Minibinder variants against a polymerase beta nucleotidyltransferase domain-containing protein from Caldisericota

Target sequence: MYKIVKDKIQRQKEYIEKAKVYIINLSKRIDIIEAFVIGSVSRGDFNDASDIDVVIIAKKLPKHPIERMKLLYENIPPLIEPKAYTEEEFQRLLKKQNPIAEETVKIGIKIYPTF

Starting minibinder sequence: MTLDEFQDFVRNWRRFLEEELGINAEEFVEILDRLLEAIEADEDFDFDEASEADMNEAMEEAVEDYIKKKNQ

Structure prediction before any mutation:
């Protein structure tokens, strides 16, 4: 079933582009160091209902968790599910072997910076 | 509740509200505003010590309050 595989690869590219658009717009408001697509989209085992999970590492973010999520959800496209950390926060998660941080390093598809 | 747990908490509520009630992201930000107001009004609320059940209760109240005002 090569057609099904080709369609899946094309759909993955479309989801990655949606995430890139989100990150470009977000980068106008915060200083993003790196951003990654993780989860089912990065693994290739997604479906039409799957979220596009995005991990953002930024220089500065609101410390209050609710304020941070409000910032991330402003003008957010459909299906995008963001998680954001400062560099310091992300490094602490890596040292603790946090599942999200480990997944990001192991299978994350980098979408920022683009060059 | 840790930061990472809270981000998952928010993701799960956003998905549920969108699928079950058709609440879009802009409306969800308004619900998050109501959640923040409720938590800040409670001087005894400690985000780090809050259980998922505590946060679910606060979120349920924020959602109900949003829906009531939207419907008048």
């Amino acid at each position: 079933m090569y057609k099904i595989v080709k369609d899946k690869i094309q759909r993955q590219k479309e989801y990655i582009e949606k995430a890139k658009v989100y990150i470009i717009n977000l980068s106008k408001r915060i200083d993003i160091i790196e951003a990654f697509v993780i989860g089912s989209v990065s693994r290739g085992d997604f479906n039409d209902a799957s979220d596009i999970d995005v991990v953002i590492i930024a220089k500065k973010l609101p410390k209050h968790p609710i304020e941070r999520m409000k910032l991330l959800y402003e003008n957010i496209p459909p299906l995008i599910e963001p998680k954001a950390y400062t560099e310091e926060e992300f490094q602490r998660l890596l040292k603790k072997q946090n599942p999200i941080a480990e997944e990001t390093v192991k299978i994350g598809i980098k979408i920022y910076p683009t060059f | 509740m840790t930061l990472d747990e809270f981000q998952d908490f928010v993701r799960n509520w956003r998905r549920f509200l969108e699928e079950e009630l058709g609440i879009n992201a802009e409306e969800f930000v308004e619900i998050l505003d109501r959640l923040l107001e409720a938590i800040e009004a409670d001087e005894d609320f400690d985000f780090d010590e809050a259980s998922e059940a505590d946060m679910n209760e606060a979120m349920e109240e924020a959602v109900e309050d949003y829906i009531k005002k939207k419907n008048q």

All structures and binding outcomes described here were computed, and none was measured.

Variant 1. D4M and R15I, both in the binder's first helix, were predicted to be harmless relative to the starting design, which remained the baseline. Asp4 had hydrogen-bonded to target Tyr85 and Asn98, whereas Met4 simply lay against Asn98. Ile15 replaced a salt bridge to target Asp51 with packing on Asp51 and Glu81. These polar bonds appeared dispensable, at least when packing took their place.

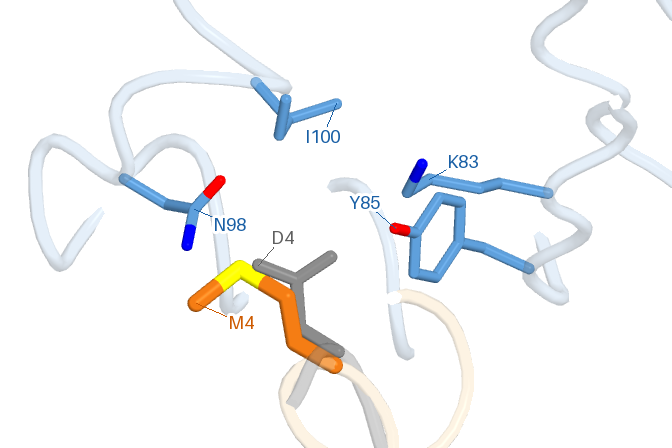
D4M near target Tyr85 and Asn98, with the old side chain in gray, the new one in orange and target residues in blue. The close-ups each come from a single predicted structure, whose polar contacts are dashed; the discussion ignores those that don't recur across predictions.

Variant 2. F6M in the first helix and L36Y in the second were predicted to diminish binding, and were not kept. Phe6 had covered target Pro65, Ile66 and Met69, a nonpolar patch, but Met6 missed Met69. Tyr36 gained a hydrogen bond to target Glu67 while giving up the leucine's contact with Ile66. Thinner coverage of the patch may have outweighed the new bond.

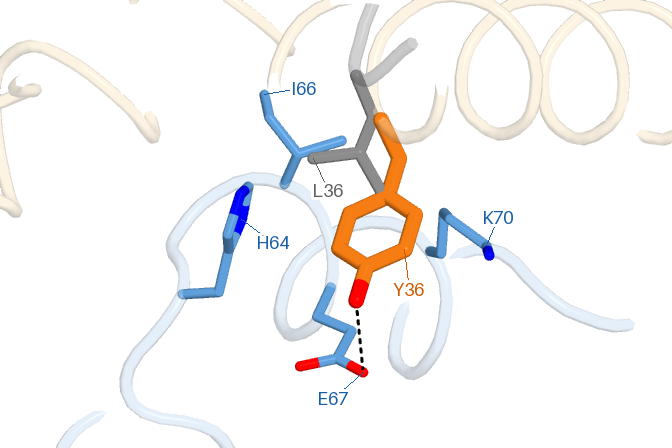
L36Y with target His64, Ile66 and Glu67.

Variant 3. The predicted effect of F6Q with A25I was strongly negative. Gln6 touched only target Pro65, losing Ile66 and Met69, and binder Leu32 also left Met69. In the second helix, Ile25 packed against target Tyr73 and Ile76, which the alanine had only grazed. A polar amide was probably a poor substitute for a ring on this nonpolar surface, although the two changes were not separated.

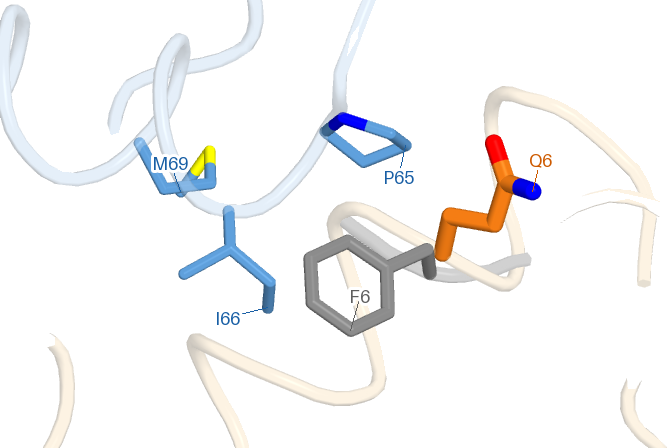
F6Q with target Pro65, Ile66 and Met69.

Variant 4. R11K and L36R were expected to enhance affinity, and the pair became the new baseline. In the first helix, Lys11 preserved the arginine's salt bridges to target Asp51 and Asp53 and its packing on Glu81. Arg36 retained the leucine's contacts with target His64, Ile66 and Glu67, adding a hydrogen bond to His64 and a salt bridge to Glu67. Arginine's long stem can pack while its tip pairs with an acid, a plausible but unisolated source of the gain.

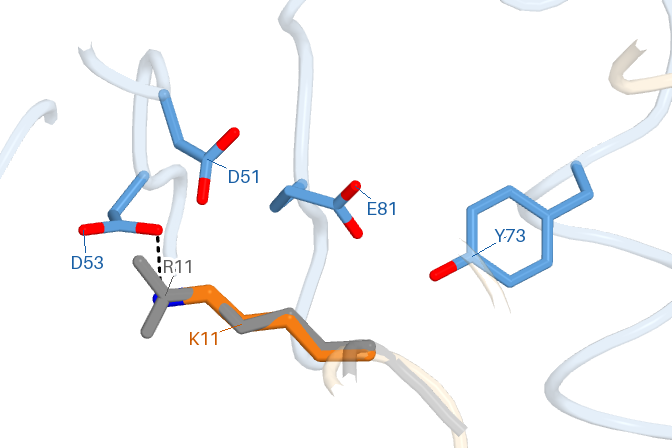
R11K with target Asp51, Asp53 and Glu81.

Variant 5. Q7L with K11P was computed to be highly unfavorable. Leu7 still packed on target Met69 and Lys83 and reached Tyr85, but it lacked the glutamine's hydrogen bond to the backbone of target Ala84. Pro11 lost the salt bridges to target Asp51 and Asp53. Proline also tends to distort helices, which might explain why binder Leu3 shifted off target Arg68 and Tyr85.

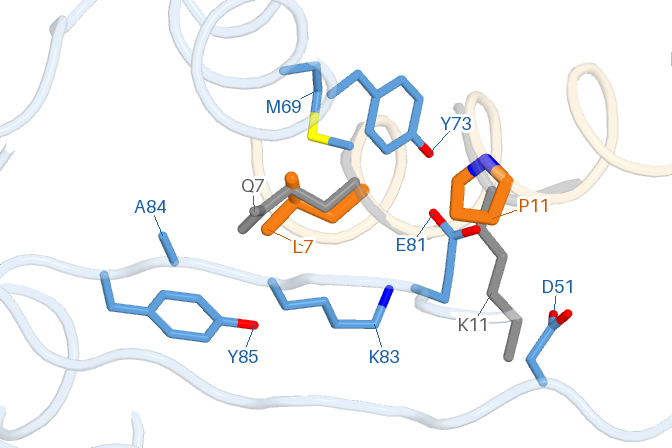
Q7L and K11P with target Asp51, Met69, Glu81, Lys83 and Ala84.

Variant 6. Together, K11M and R36H were predicted to be harmful. Met11 kept the packing on target Glu81 but had no charge to offer Asp51 and Asp53. The shorter His36 hydrogen-bonded to target Lys70, giving up His64 and the salt bridge to Glu67. Both changes removed a positive charge from beside target acids, so either could have contributed.

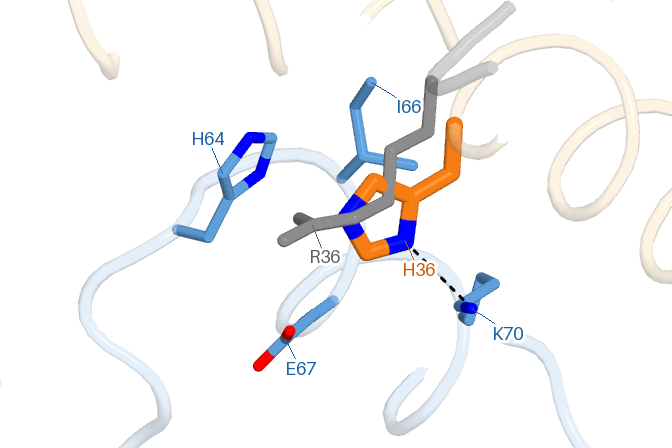
R36H with target His64, Glu67 and Lys70.

Variant 7. Q7N and R15A were expected to reduce affinity sharply. Asn7, one carbon shorter than glutamine, lost the bond to the target's Ala84 backbone and only brushed Met69 and Lys83. Ala15 made no lasting contact in place of the salt bridge to target Asp51, and binder Asp8 lost its bridge to target Lys83. Since variant 1 had tolerated losing the Arg15 bridge, the shorter reach at position 7 seemed the likelier cause.

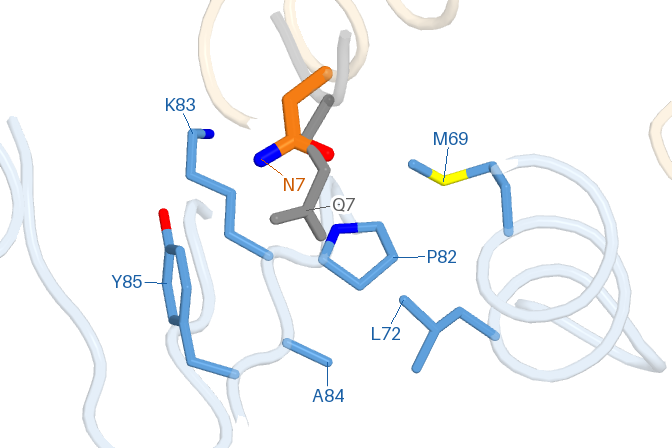
Q7N with target Met69, Lys83 and Ala84.

Variant 8. Combining F6M with the loop change F47Y had a strongly negative predicted effect. Tyr47 extended the phenylalanine's contact with target Pro65 to His64 and Ile66, and hydrogen-bonded to His64. Met6, however, held only Pro65, losing target Ile66 and Met69. As in variant 2, a new hydrogen bond nearby apparently could not make up for removing the ring at position 6.

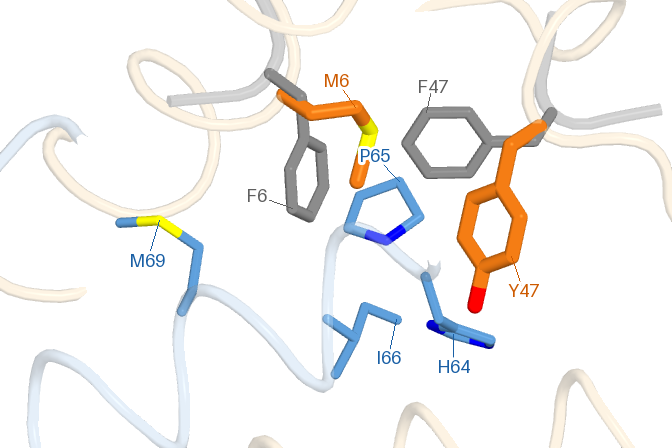
F47Y and F6M with target His64, Pro65, Ile66 and Met69.

Variant 9. D4M and L35V were predicted to diminish binding greatly. Met4 traded the hydrogen bonds to target Tyr85 and Asn98 for packing on Ile100. In the second helix, Val35 still touched target Ile66, but binder Leu32 lost Met69. D4M had been tolerated in variant 1, which cast suspicion on valine, a shorter residue less suited to helices. The contacts alone did not explain so large a drop.

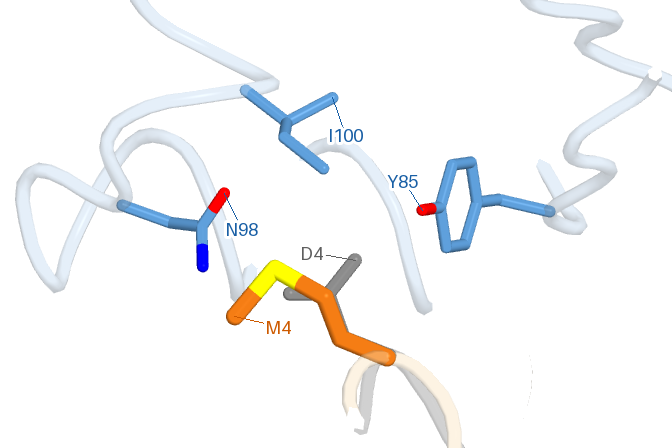
D4M with target Tyr85, Asn98 and Ile100.

Variant 10. V10A with L32E was predicted to be very harmful. Val10 and Leu32, one from each helix, had both packed on target Met69, and neither replacement did. Ala10 retained only target Tyr73, while Glu32 lay against Lys70 and hydrogen-bonded to its backbone. Uncovering the methionine and bringing a charge into a nonpolar region were both likely to be costly.

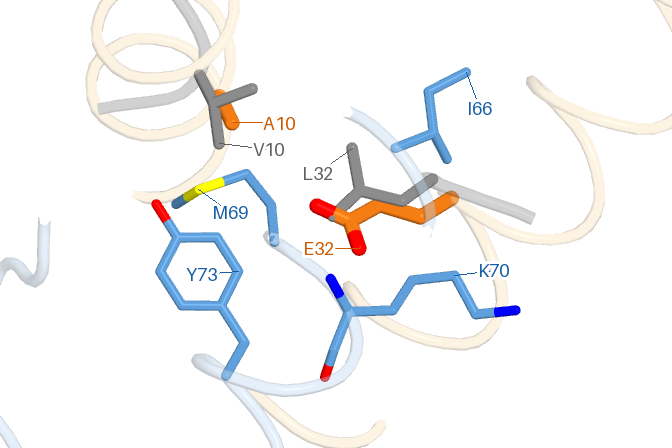
L32E and V10A with target Met69, Lys70 and Tyr73.

Variant 11. L3I and L35G were computed to be strongly unfavorable. Near the start of the first helix, Ile3 kept target Arg68 but exchanged Tyr85 for Pro65. Gly35 had no side chain to cover target Ile66, and binder Leu32 again lost Met69. That loss had also accompanied L35V, suggesting that Leu35 helped hold the second helix in place, though L3I may have shared the blame.

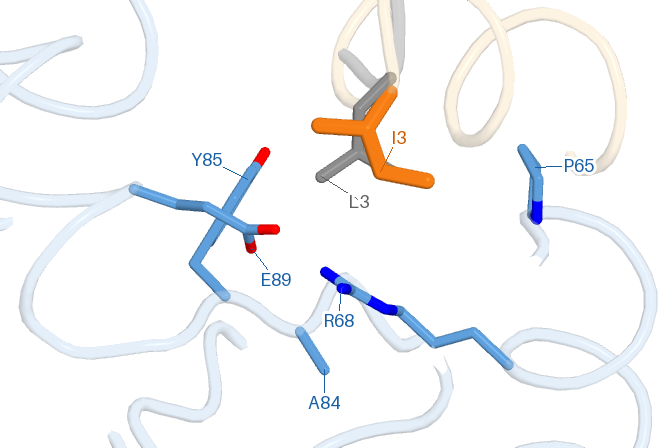
L3I with target Pro65, Arg68 and Tyr85.

Variant 12. D8E and D33S were predicted to boost binding, and both joined Lys11 and Arg36 in the baseline. In the first helix, the longer Glu8 kept the salt bridge to target Lys83 and added packing against it. In the second, Asp33 had bridged to target Lys70 but also sat near the like-charged Glu67, whereas neutral Ser33 hydrogen-bonded to Lys70 without that conflict. Better reach, less repulsion or both could account for the improvement.

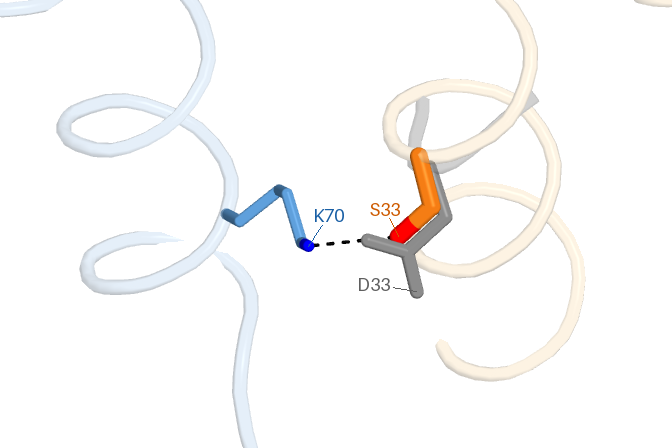
D33S with target Lys70.

Variant 13. V29Y and L32E, both in the second helix, were expected to reduce affinity severely. Val29 had rested against target Lys70 and Tyr73, and Leu32 against Met69 and Lys70. The variant could not be placed reliably on the target, so its contacts were unknown. A bulky ring at position 29 may have crowded the interface, and Glu32 had already featured in a large loss in variant 10.

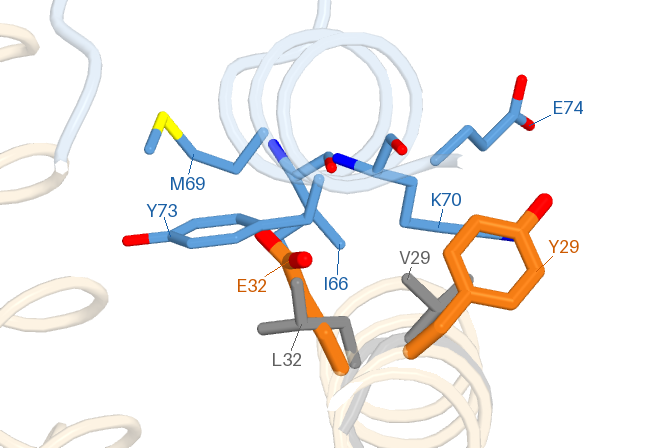
V29Y and L32E laid onto the earlier design's pose, with target Met69, Lys70 and Tyr73.

Variant 14. For F6I with L32F, the predicted effect was negative and large. Ile6 reached target Pro65 but not Ile66 or Met69, while Phe32 kept Met69 and lost Lys70. Both replacements were nonpolar, which suggested that this patch needed particular shapes as well as hydrophobicity. A ring gained at position 32 did not offset the one removed at position 6.

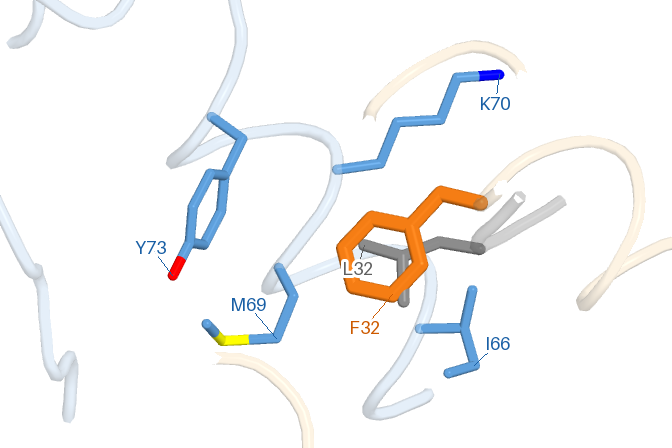
L32F with target Met69 and Lys70.

Variant 15. S33W and R36H were predicted to be very harmful. Trp33 packed on target Lys70 in place of the serine's hydrogen bond, and binder Val29 lost contact with that lysine. His36 bonded to Lys70 but, as in variant 6, gave up target His64 and the Glu67 salt bridge. The missing charge and extra bulk around Lys70 were both plausible causes.

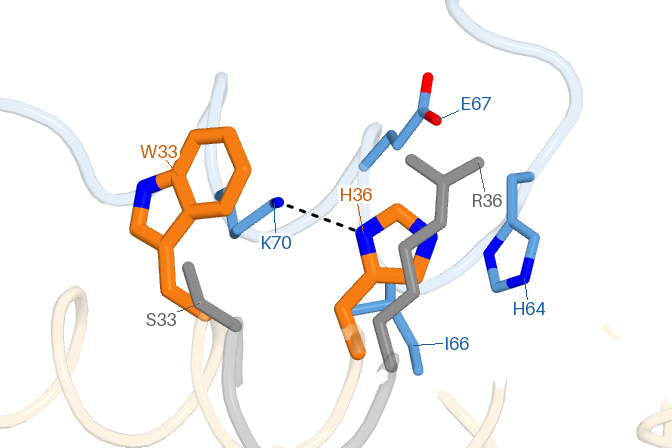
R36H and S33W with target His64, Glu67 and Lys70.

Variant 16. K11R with R15K was computed to be neutral, leaving the baseline as it was. Arg11 made the same salt bridges to target Asp51 and Asp53 as the lysine, and Lys15 took over the arginine's bridge to Asp51. These acids seemed to accept either basic residue. This also hinted that the gain in variant 4 owed more to L36R than to R11K.

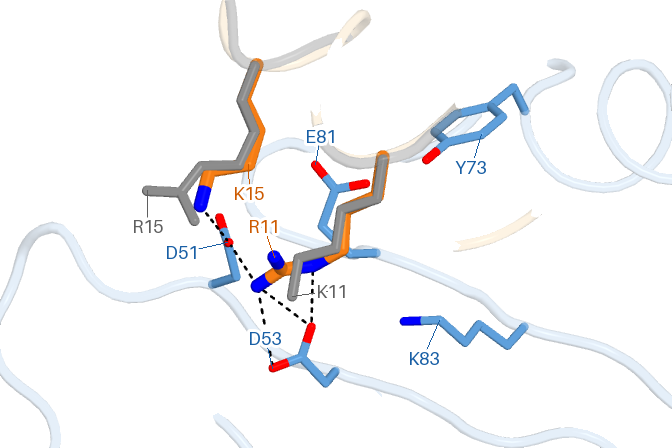
K11R and R15K with target Asp51, Asp53 and Glu81.

Variant 17. R15H and A25V were predicted to be harmless, but brought no gain and were not adopted. His15 replaced the salt bridge with hydrogen bonds to target Asp51 and Glu81. Val25 packed on target Tyr73 and Ile76, where alanine had scarcely reached. Position 15 again appeared permissive, and the added packing at position 25 gave no evident benefit.

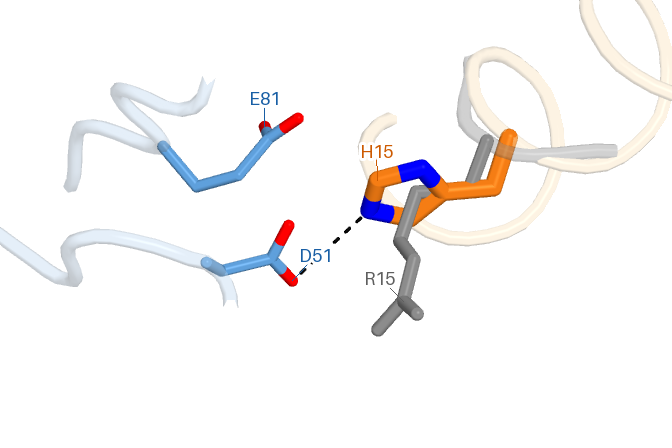
R15H with target Asp51 and Glu81.

Variant 18. E8R with K11Q was expected to reduce affinity and was not kept. Arg8 made no stable contact, having put a positive charge where glutamate had paired with target Lys83. Gln11 hydrogen-bonded to Lys83 and still packed on target Glu81, but lost the salt bridges to Asp51 and Asp53. Hydrogen bonding probably could not replace the matched charges on this part of the target.

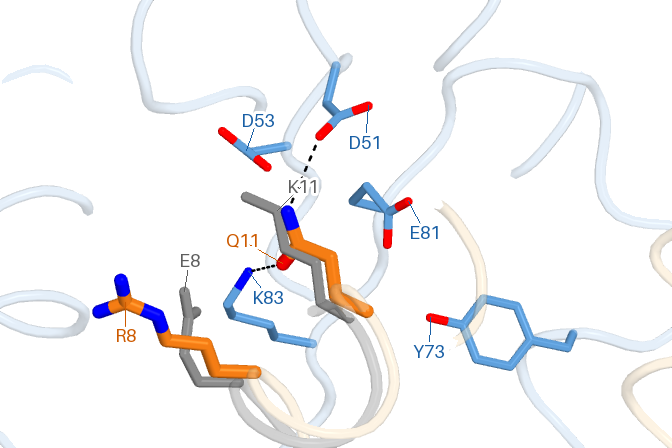
K11Q and E8R with target Asp51, Asp53 and Lys83.

The best design overall was variant 12, which carried D8E, R11K, D33S and L36R. It was predicted to bind better than the starting design, and its interface was modelled with confidence.

Final sequence: MTLDEFQEFVKNWRRFLEEELGINAEEFVEILSRLREAIEADEDFDFDEASEADMNEAMEEAVEDYIKKKNQ

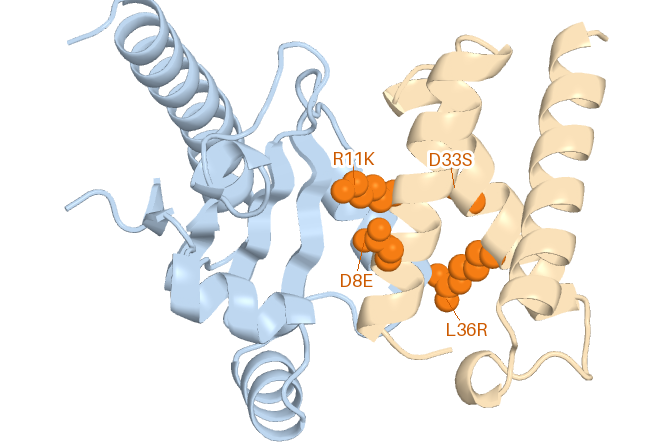
The final complex, with the target in pale blue, the binder in pale orange and side chains that differ from the start as orange spheres.

The predictions favored a closely fitted nonpolar center over target Pro65, Ile66, Met69 and Tyr73, supplied by binder Phe6, Val10, Val29, Leu32 and Leu35. Every variant that altered one of these fared worse, even with nonpolar replacements, although changes always came in pairs and individual contributions remained inferences. At binder position 7, the predictions favored glutamine, which had both the length and the polar tip to bond to the target's Ala84 backbone.

Around that center they favored complementary charges on the binder: lysine or arginine at 11 for target Asp51 and Asp53, glutamate at 8 for Lys83, and arginine at 36 for Glu67 and His64. A small, neutral serine at 33 suited the spot between target Lys70 and Glu67. Binder position 15 accepted several side chains that kept contact with target Asp51, while positions 4 and 25 showed some latitude. The changes to avoid, by these predictions, were replacing Phe6, shrinking Val10 or Leu35, putting an acid at 32, adding bulky rings at 29, 32 or 33, replacing Gln7, and removing or reversing the charges at 8, 11 and 36.